# Mutating a minibinder against a MoaD/ThiS family protein

The target is a MoaD/ThiS family protein from the Terrabacteria group.

Target sequence: MPHVHVKLFGLFRLDTGLRELEAQAQRVRDLYPVLLQKARDNDPATNITRADIEGCVVLVNGRKATKATKLAEGDAVYLMSPVCGG

Starting minibinder sequence: NEAKKRVRRVIKKWRKQYRAIKRAAKEMDGETKEALEDLLRAMELSFRRFIRAVKEADEEELLELASRMEEVIRDFAIFLEILKKRYKKEISQ

Predicted structure:
């Protein structure tokens, strides 16, 4: 399972307090439940949804990525969330 | 009214950043153009939510909303620069 470095931007970052994390994932979409859980752990009152996370703009190593994009060991994954957890 | 002035300033910053990304999307192609278009849609959604929140906010809430939106605008600027840098590197190879 690839280990990847995730950086968070936008309202997701501001609403959760999460700037970055390490995770194991085979595809971008495998990160979504991890991110959702960490957001809820950090702020149990958050209204963020799986759909909010799925709407993120994602870059892998500076290139456009989709939820299906395969990840490799050491990849840098940047997620920009346009939504406010509320 | 200082809070309302701050909000107006943020809206101007948002428009500037939106136009910058839109210009980049017109100049670039392929995956980079698609990512910039995704970023424009993200900016539009973020703005609509910001404006909705502003309508219901008191003065202290307005200052907080403005501060948060300024950070979001900076994050969009960072993404724009990442995409531009990667694109220029790719076309020079």
């Amino acid at each position: 399972m690839p280990h990847v470095h995730v950086k968070l931007f936008g309202l997701f970052r501001l609403d959760t307090g999460l700037r970055e994390l390490e995770a194991q994932a085979q595809r971008v979409r495998d990160l979504y439940p991890v991110l959702l859980q960490k957001a809820r752990d950090n702020d149990p009152a958050t209204n963020i949804t799986r759909a909010d996370i799925e709407g993120c703009v994602v870059l892998v190593n500076g290139r456009k990525a989709t939820k299906a994009t395969k990840l490799a060991e050491g990849d840098a994954v940047y997620l920009m969330s346009p939504v406010c957890g509320g | 009214n200082e809070a309302k002035k701050r909000v107006r300033r943020v809206i101007k910053k948002w428009r500037k950043q939106y136009r910058a990304i839109k210009r980049a999307a017109k100049e670039m192609d392929g995956e980079t153009k698609e990512a910039l278009e995704d970023l424009l849609r993200a900016m539009e959604l973020s703005f609509r939510r910001f404006i909705r929140a502003v309508k219901e906010a008191d003065e202290e809430e307005l200052l907080e909303l403005a501060s948060r939106m300024e950070e979001v605008i900076r994050d969009f600027a960072i993404f724009l620069e990442i995409l531009k840098k990667r694109y220029k590197k790719e076309i020079s190879q």

All structures and binding outcomes described here are computational predictions, and none comes from an assay.

## 1. E31D and F79G

In the starting sequence, our first working design, binder Glu31 forms a salt bridge with target Arg63. Binder Phe79, on helix 3, lies against a hydrophobic patch made of target Phe9, Val57, Leu59, Tyr78, Leu79 and Met80.

Predicted binding by the E31D/F79G mutant falls far behind that of the working design. No reliable bound arrangement emerges. Glycine removes the ring and tends to destabilize helices, a plausible cause, although the shorter acid at position 31 may contribute.

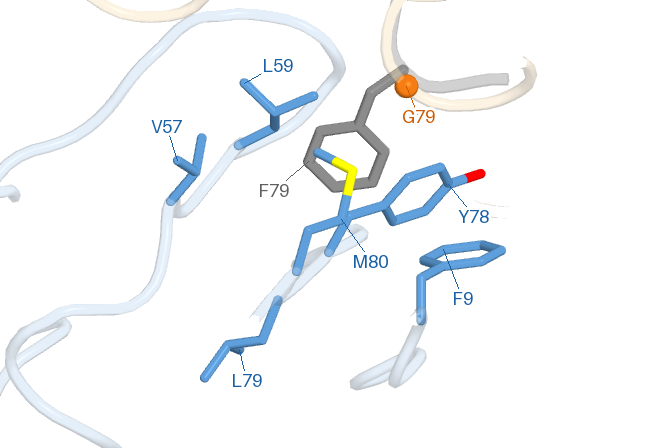
F79G near target Phe9, Tyr78 and Met80, with the old side chain gray, the new residue orange and target residues blue. The close-ups each come from a single predicted structure, whose polar contacts are dashed; a bond that most other predictions lack is treated as absent in the text.

## 2. K4E and F79L

Binder Lys4, on helix 1, has no lasting contact with the target, whereas Phe79 spans the hydrophobic patch.

Against the target, the K4E/F79L form is predicted to perform on a par with the working design, which is retained. Glu4 likewise finds no steady partner, and the new leucine rests on target Phe9 and Met80. A smaller hydrophobic side chain apparently can serve here without covering the whole patch.

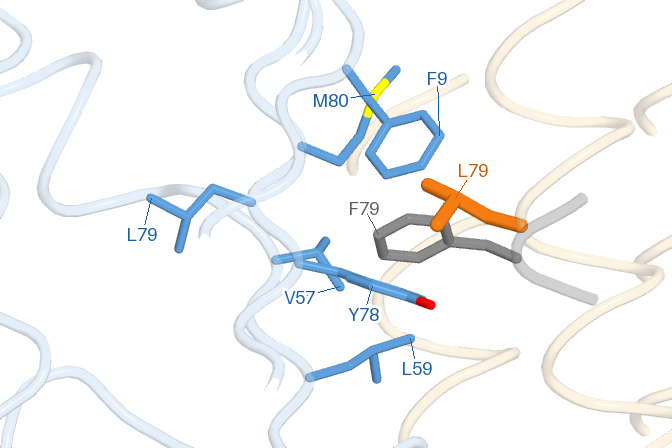
F79L beside target Phe9, Val57, Leu59 and Met80.

## 3. E31S and F79A

This mutant shortens both binder Glu31, the partner of target Arg63, and binder Phe79 over the hydrophobic patch.

Consider the pair E31S/F79A, which is expected to worsen binding greatly and is set aside. The binder cannot be placed with confidence. Alanine favors helices, so lost nonpolar bulk is a likelier explanation than backbone flexibility, but the acid at position 31 disappears too.

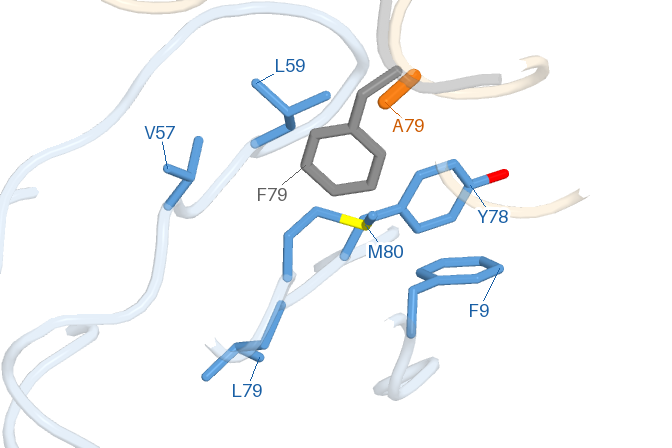
F79A with target Phe9, Leu59, Tyr78 and Met80.

## 4. A42P and L45Y

On binder helix 2, Ala42 sits against target Pro82, and Leu45 touches both Pro82 and Val83 of that loop.

Note that A42P/L45Y sharply weakens predicted affinity relative to the working design, so neither mutation is kept. Pro42 only grazes target Val57, while Tyr45 meets target Leu11 and Val83. Binder Arg49 leaves Val83 for a salt bridge with target Asp15. Proline cannot donate a helical hydrogen bond, and the resulting strain may outweigh the new contacts, though tyrosine could share the blame.

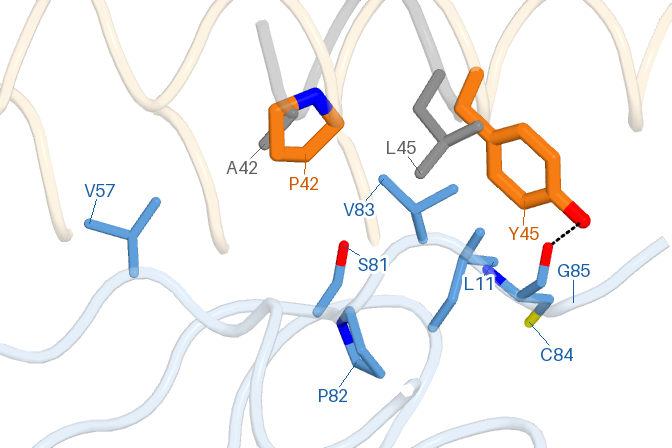
A42P and L45Y near target Leu11, Val57, Pro82 and Val83.

## 5. E34G and R86Q

Binder Glu34 leans on target Lys64. Binder Arg86 hydrogen-bonds to the backbone of target Asn61 and lies against the similarly charged target Arg63.

In modelled binding, E34G/R86Q is probably indistinguishable from the working design, which stays in place. Gly34 scarcely reaches Lys64, and Gln86 rests on target Gly62 and Arg63. Relief of charge repulsion may offset the lost hydrogen bond and packing.

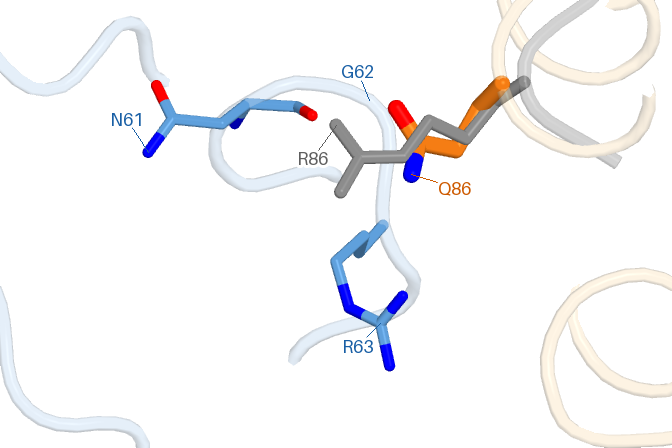
R86Q beside target Asn61, Gly62 and Arg63.

## 6. A42M and E90R

Binder Ala42 contacts target Pro82, and Glu90, near the end of helix 3, forms a salt bridge with target Arg63.

Computed binding by the A42M/E90R mutant trails that of the working design by a wide margin, and it is discarded. Met42 reaches target Val57, Met80 and Pro82, but binder Asp38 loses Val57 and binder Leu45 loses Pro82. Arg90 has no steady partner. Crowding by methionine and loss of the salt bridge are both reasonable explanations.

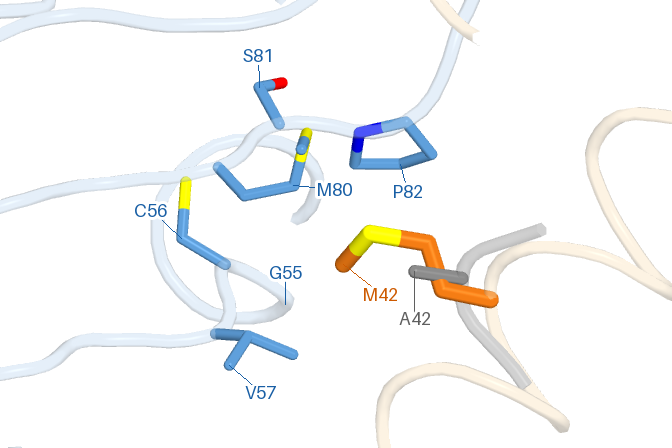
A42M among target Val57, Met80 and Pro82.

## 7. S46N and F79Y

Binder Ser46, on helix 2, lightly brushes target Leu11 and Pro82. Binder Phe79, which here gains a hydroxyl group, covers the hydrophobic patch.

Against the target, the S46N/F79Y form is predicted to perform far worse than the working design and is dropped. The complex is too uncertain for contacts to be assigned. Burying a hydroxyl without a hydrogen-bond partner would be costly, but this mutant alone cannot separate the two mutations.

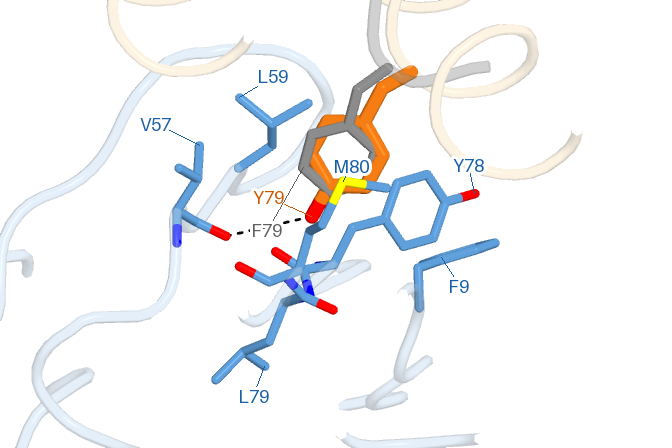
F79Y with target Phe9, Val57, Tyr78 and Met80.

## 8. D38Q and L83F

Binder Asp38 touches target Val57 and forms a salt bridge with target Lys64. Binder Leu83 rests on target Leu59.

Taken together, D38Q and L83F are expected to bind much less well than the working design and go no further. No dependable docking results. Neutral glutamine cannot replace the charge pairing, and phenylalanine may be too bulky beside Leu59; either could account for the loss.

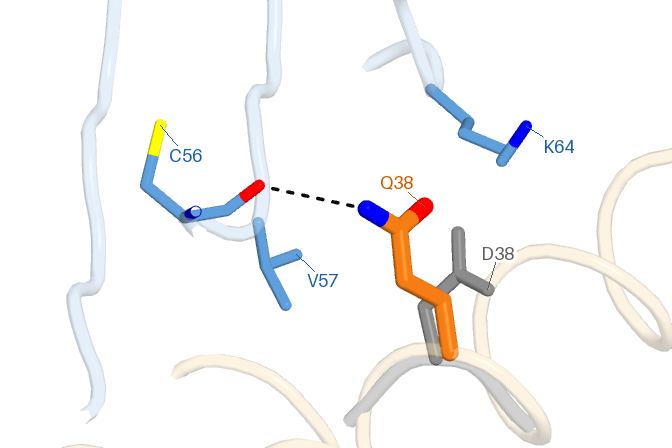
D38Q near target Cys56, Val57 and Lys64.

## 9. E34I and R49E

Both positions lie on binder helix 2, where Glu34 contacts target Lys64 and Arg49 contacts target Val83.

Note that E34I/R49E leaves predicted affinity far below that of the working design, so it is rejected. Ile34 hardly meets Lys64, while Glu49 still touches Val83. Binder Asp38 slips off target Val57, and binder Phe79 off target Leu79. These modest shifts do not readily explain so large a decline, though the charge reversal may matter.

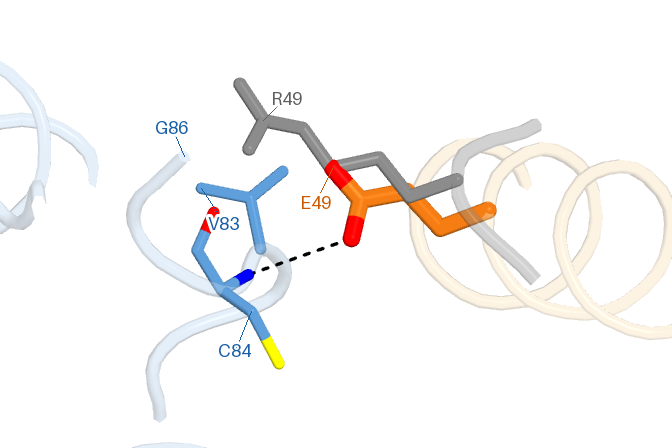
R49E beside target Val83, Cys84 and Gly86.

## 10. A35R and D75N

Binder Ala35 sits against target Lys64. Binder Asp75, on helix 3, touches target Phe9 and Met80, hydrogen-bonds to the backbone of Gly10 and forms a salt bridge with Arg13.

A35R/D75N is modelled as much looser than the working design and is not adopted. Its position on the target is unresolved. Asparagine lacks the charge that pairs with Arg13, while arginine would bring bulk and positive charge next to Lys64, so both mutations are suspect.

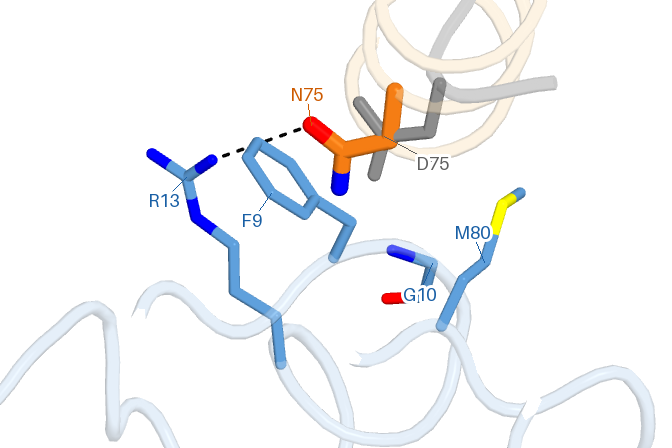
D75N with target Phe9, Gly10, Arg13 and Met80.

## 11. A42F and L45I

This mutant returns to binder Ala42, on target Pro82, and binder Leu45, on target Pro82 and Val83.

Predicted binding by A42F/L45I lags far behind that of the working design, which is unchanged. Phe42 spreads across target Cys56, Val57, Met80 and Pro82, yet Ile45 only skims Val83. Binder Glu34 and Leu39 lose their contacts with target Lys64 and Val57, respectively. As with methionine, a large residue at position 42 may prop the helix away, although isoleucine's different branching could also cost packing.

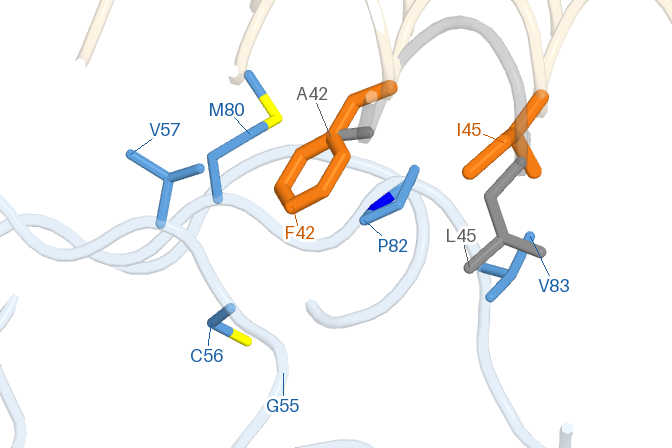
A42F and L45I near target Val57, Met80, Pro82 and Val83.

## 12. E31N and F79L

Binder Glu31, paired with target Arg63, becomes a neutral amide, and binder Phe79 on the hydrophobic patch again becomes leucine.

Against the target, the E31N/F79L form is predicted to perform better than the working design, and both mutations are carried forward. Asn31 lies against target Arg63 and Lys64 and hydrogen-bonds to the Lys64 backbone. The leucine touches target Phe9, Tyr78 and Met80, and binder Asp38 takes over from Glu34 in packing against Lys64. Because F79L gives no advantage alongside K4E, the asparagine and its hydrogen bond are the likelier source of the gain.

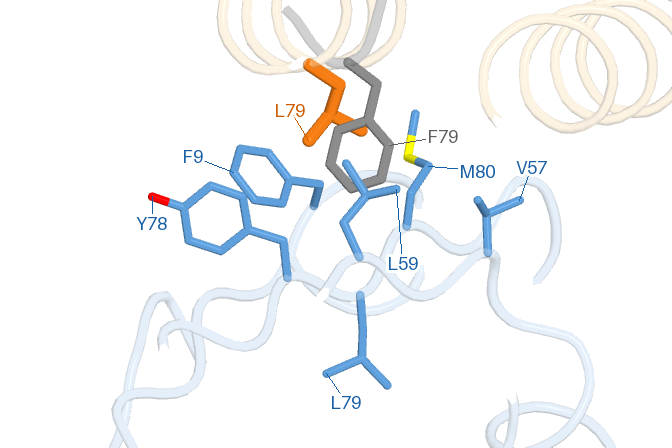
F79L among target Phe9, Tyr78 and Met80.

## 13. R49V and L83W

In the new working design, binder Arg49 contacts target Val83, and binder Leu83 contacts target Leu59.

Consider R49V/L83W, which is computed to worsen binding severely and is left behind. No convincing complex forms. Both aromatic replacements of Leu83 share this result, suggesting limited room, but each has a companion mutation, and valine is a comparatively poor helix former.

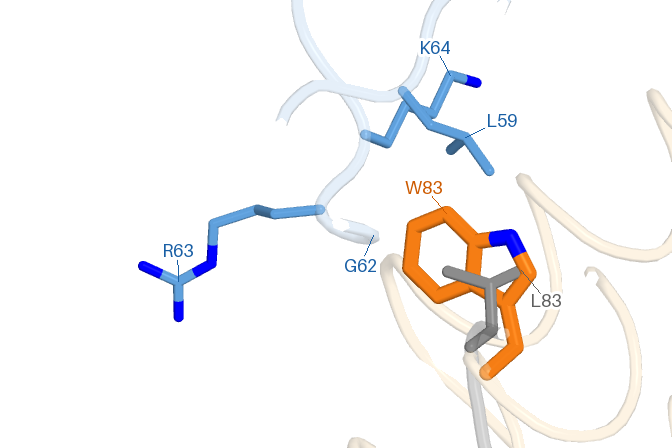
L83W near target Leu59, Gly62, Arg63 and Lys64.

## 14. L45A and L79F

Binder Leu45 lies on target Pro82 and Val83. Binder Leu79, which here reverts to phenylalanine, touches target Phe9, Tyr78 and Met80.

Note that L45A/L79F weakens predicted affinity, so the working design keeps both leucines. Phe79 recovers its broad coverage of the patch, but Ala45 makes only glancing contact with Pro82. Since phenylalanine and leucine appear comparable in mutant 2, lost packing at position 45 is the more probable cause.

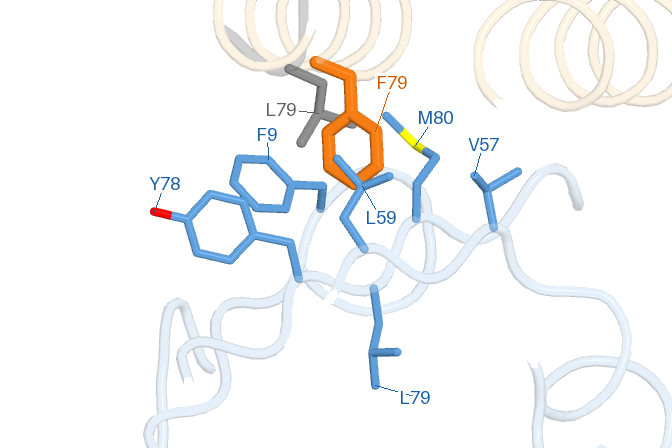
L79F beside target Phe9, Val57, Leu59, Tyr78 and Met80.

## 15. R49W and R68Q

Binder Arg49 touches target Val83. Binder Arg68, on helix 3, rests on target Leu14 and forms a salt bridge with Asp15.

R49W/R68Q is predicted to be far looser than the working design and is abandoned. The binder docks differently, with Trp49 against target Gly62 and Arg63, and Gln68 just reaching Arg63. One or both arginines may therefore help to set the original orientation.

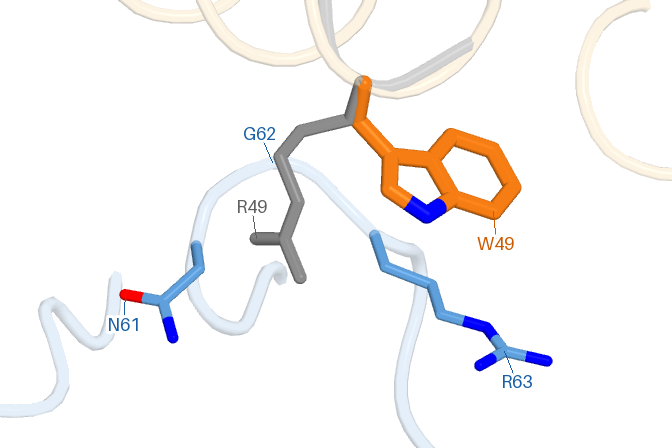
R49W near target Asn61, Gly62 and Arg63, with the previous binder superimposed on the new arrangement.

## 16. R15L and S46N

Binder Arg15, on helix 1, makes no persistent target contact. In the current working design, Ser46 sits against target Pro82.

Predicted binding by the R15L/S46N mutant surpasses that of the working design, and both mutations are kept. Leu15 also lacks a steady contact, whereas Asn46 maintains the packing on Pro82 and adds a hydrogen bond to its backbone. That bond is the likely benefit, although an indirect effect of Leu15 cannot be excluded. The result also points to tyrosine as the probable liability in mutant 7.

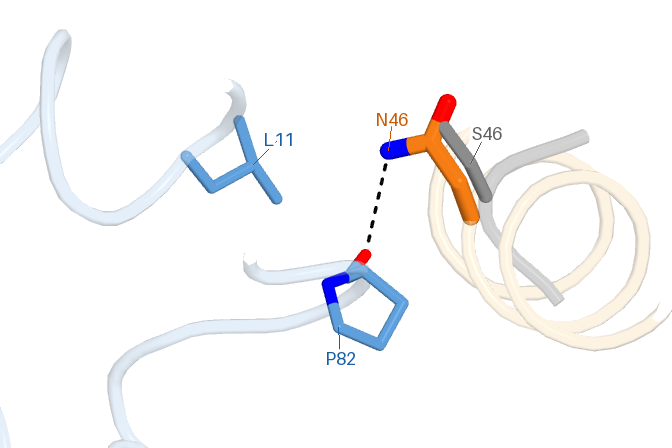
S46N beside target Leu11 and Pro82.

## The resulting design and the target's preferences

The best design carries R15L, E31N, S46N and F79L. It is predicted to bind far better than the starting design, with a confidently modelled interface.

Final sequence: NEAKKRVRRVIKKWLKQYRAIKRAAKEMDGNTKEALEDLLRAMELNFRRFIRAVKEADEEELLELASRMEEVIRDFAILLEILKKRYKKEISQ

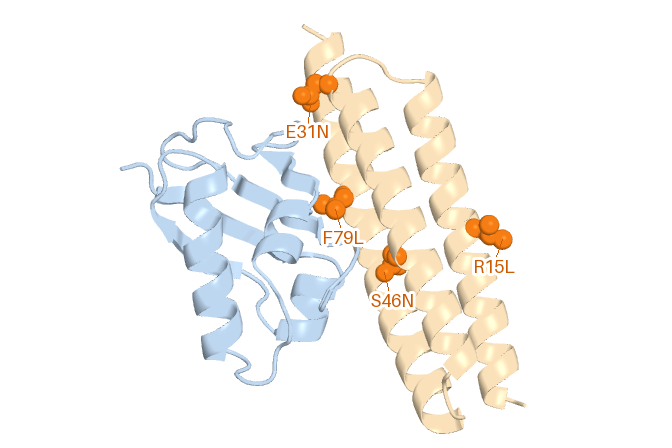
The whole final complex, with the target pale blue, the binder pale orange and side chains that differ from the start as orange spheres.

The predictions favor a nonpolar center supplied by binder helices 2 and 3. Phe76, Ile78, Leu79, Ile82 and Leu83 cover the target's strands, while Leu39, Ala42 and Leu45 meet target Val57, Pro82 and Val83. Binder position 79 suits leucine or phenylalanine, position 42 appears to need a small residue, and positions 45 and 83 fare best with leucine.

Around this center, the favored design has asparagines at binder positions 31 and 46, hydrogen-bonded to the backbone of target loops. It retains Arg49 against target Val83, along with complementary charges: binder Asp38 with target Lys64, Arg68 with target Asp15, Glu71 and Asp75 with target Arg13, and Glu90 with target Arg63.

Because the mutations come in pairs, individual lessons remain inferences. With that caution, the predictions argue against glycine, alanine or tyrosine at binder position 79, proline or bulky residues at 42, aromatic rings at 83, and removal of the retained salt bridges. They favor side chains that fit the available space over those that merely touch more of the target.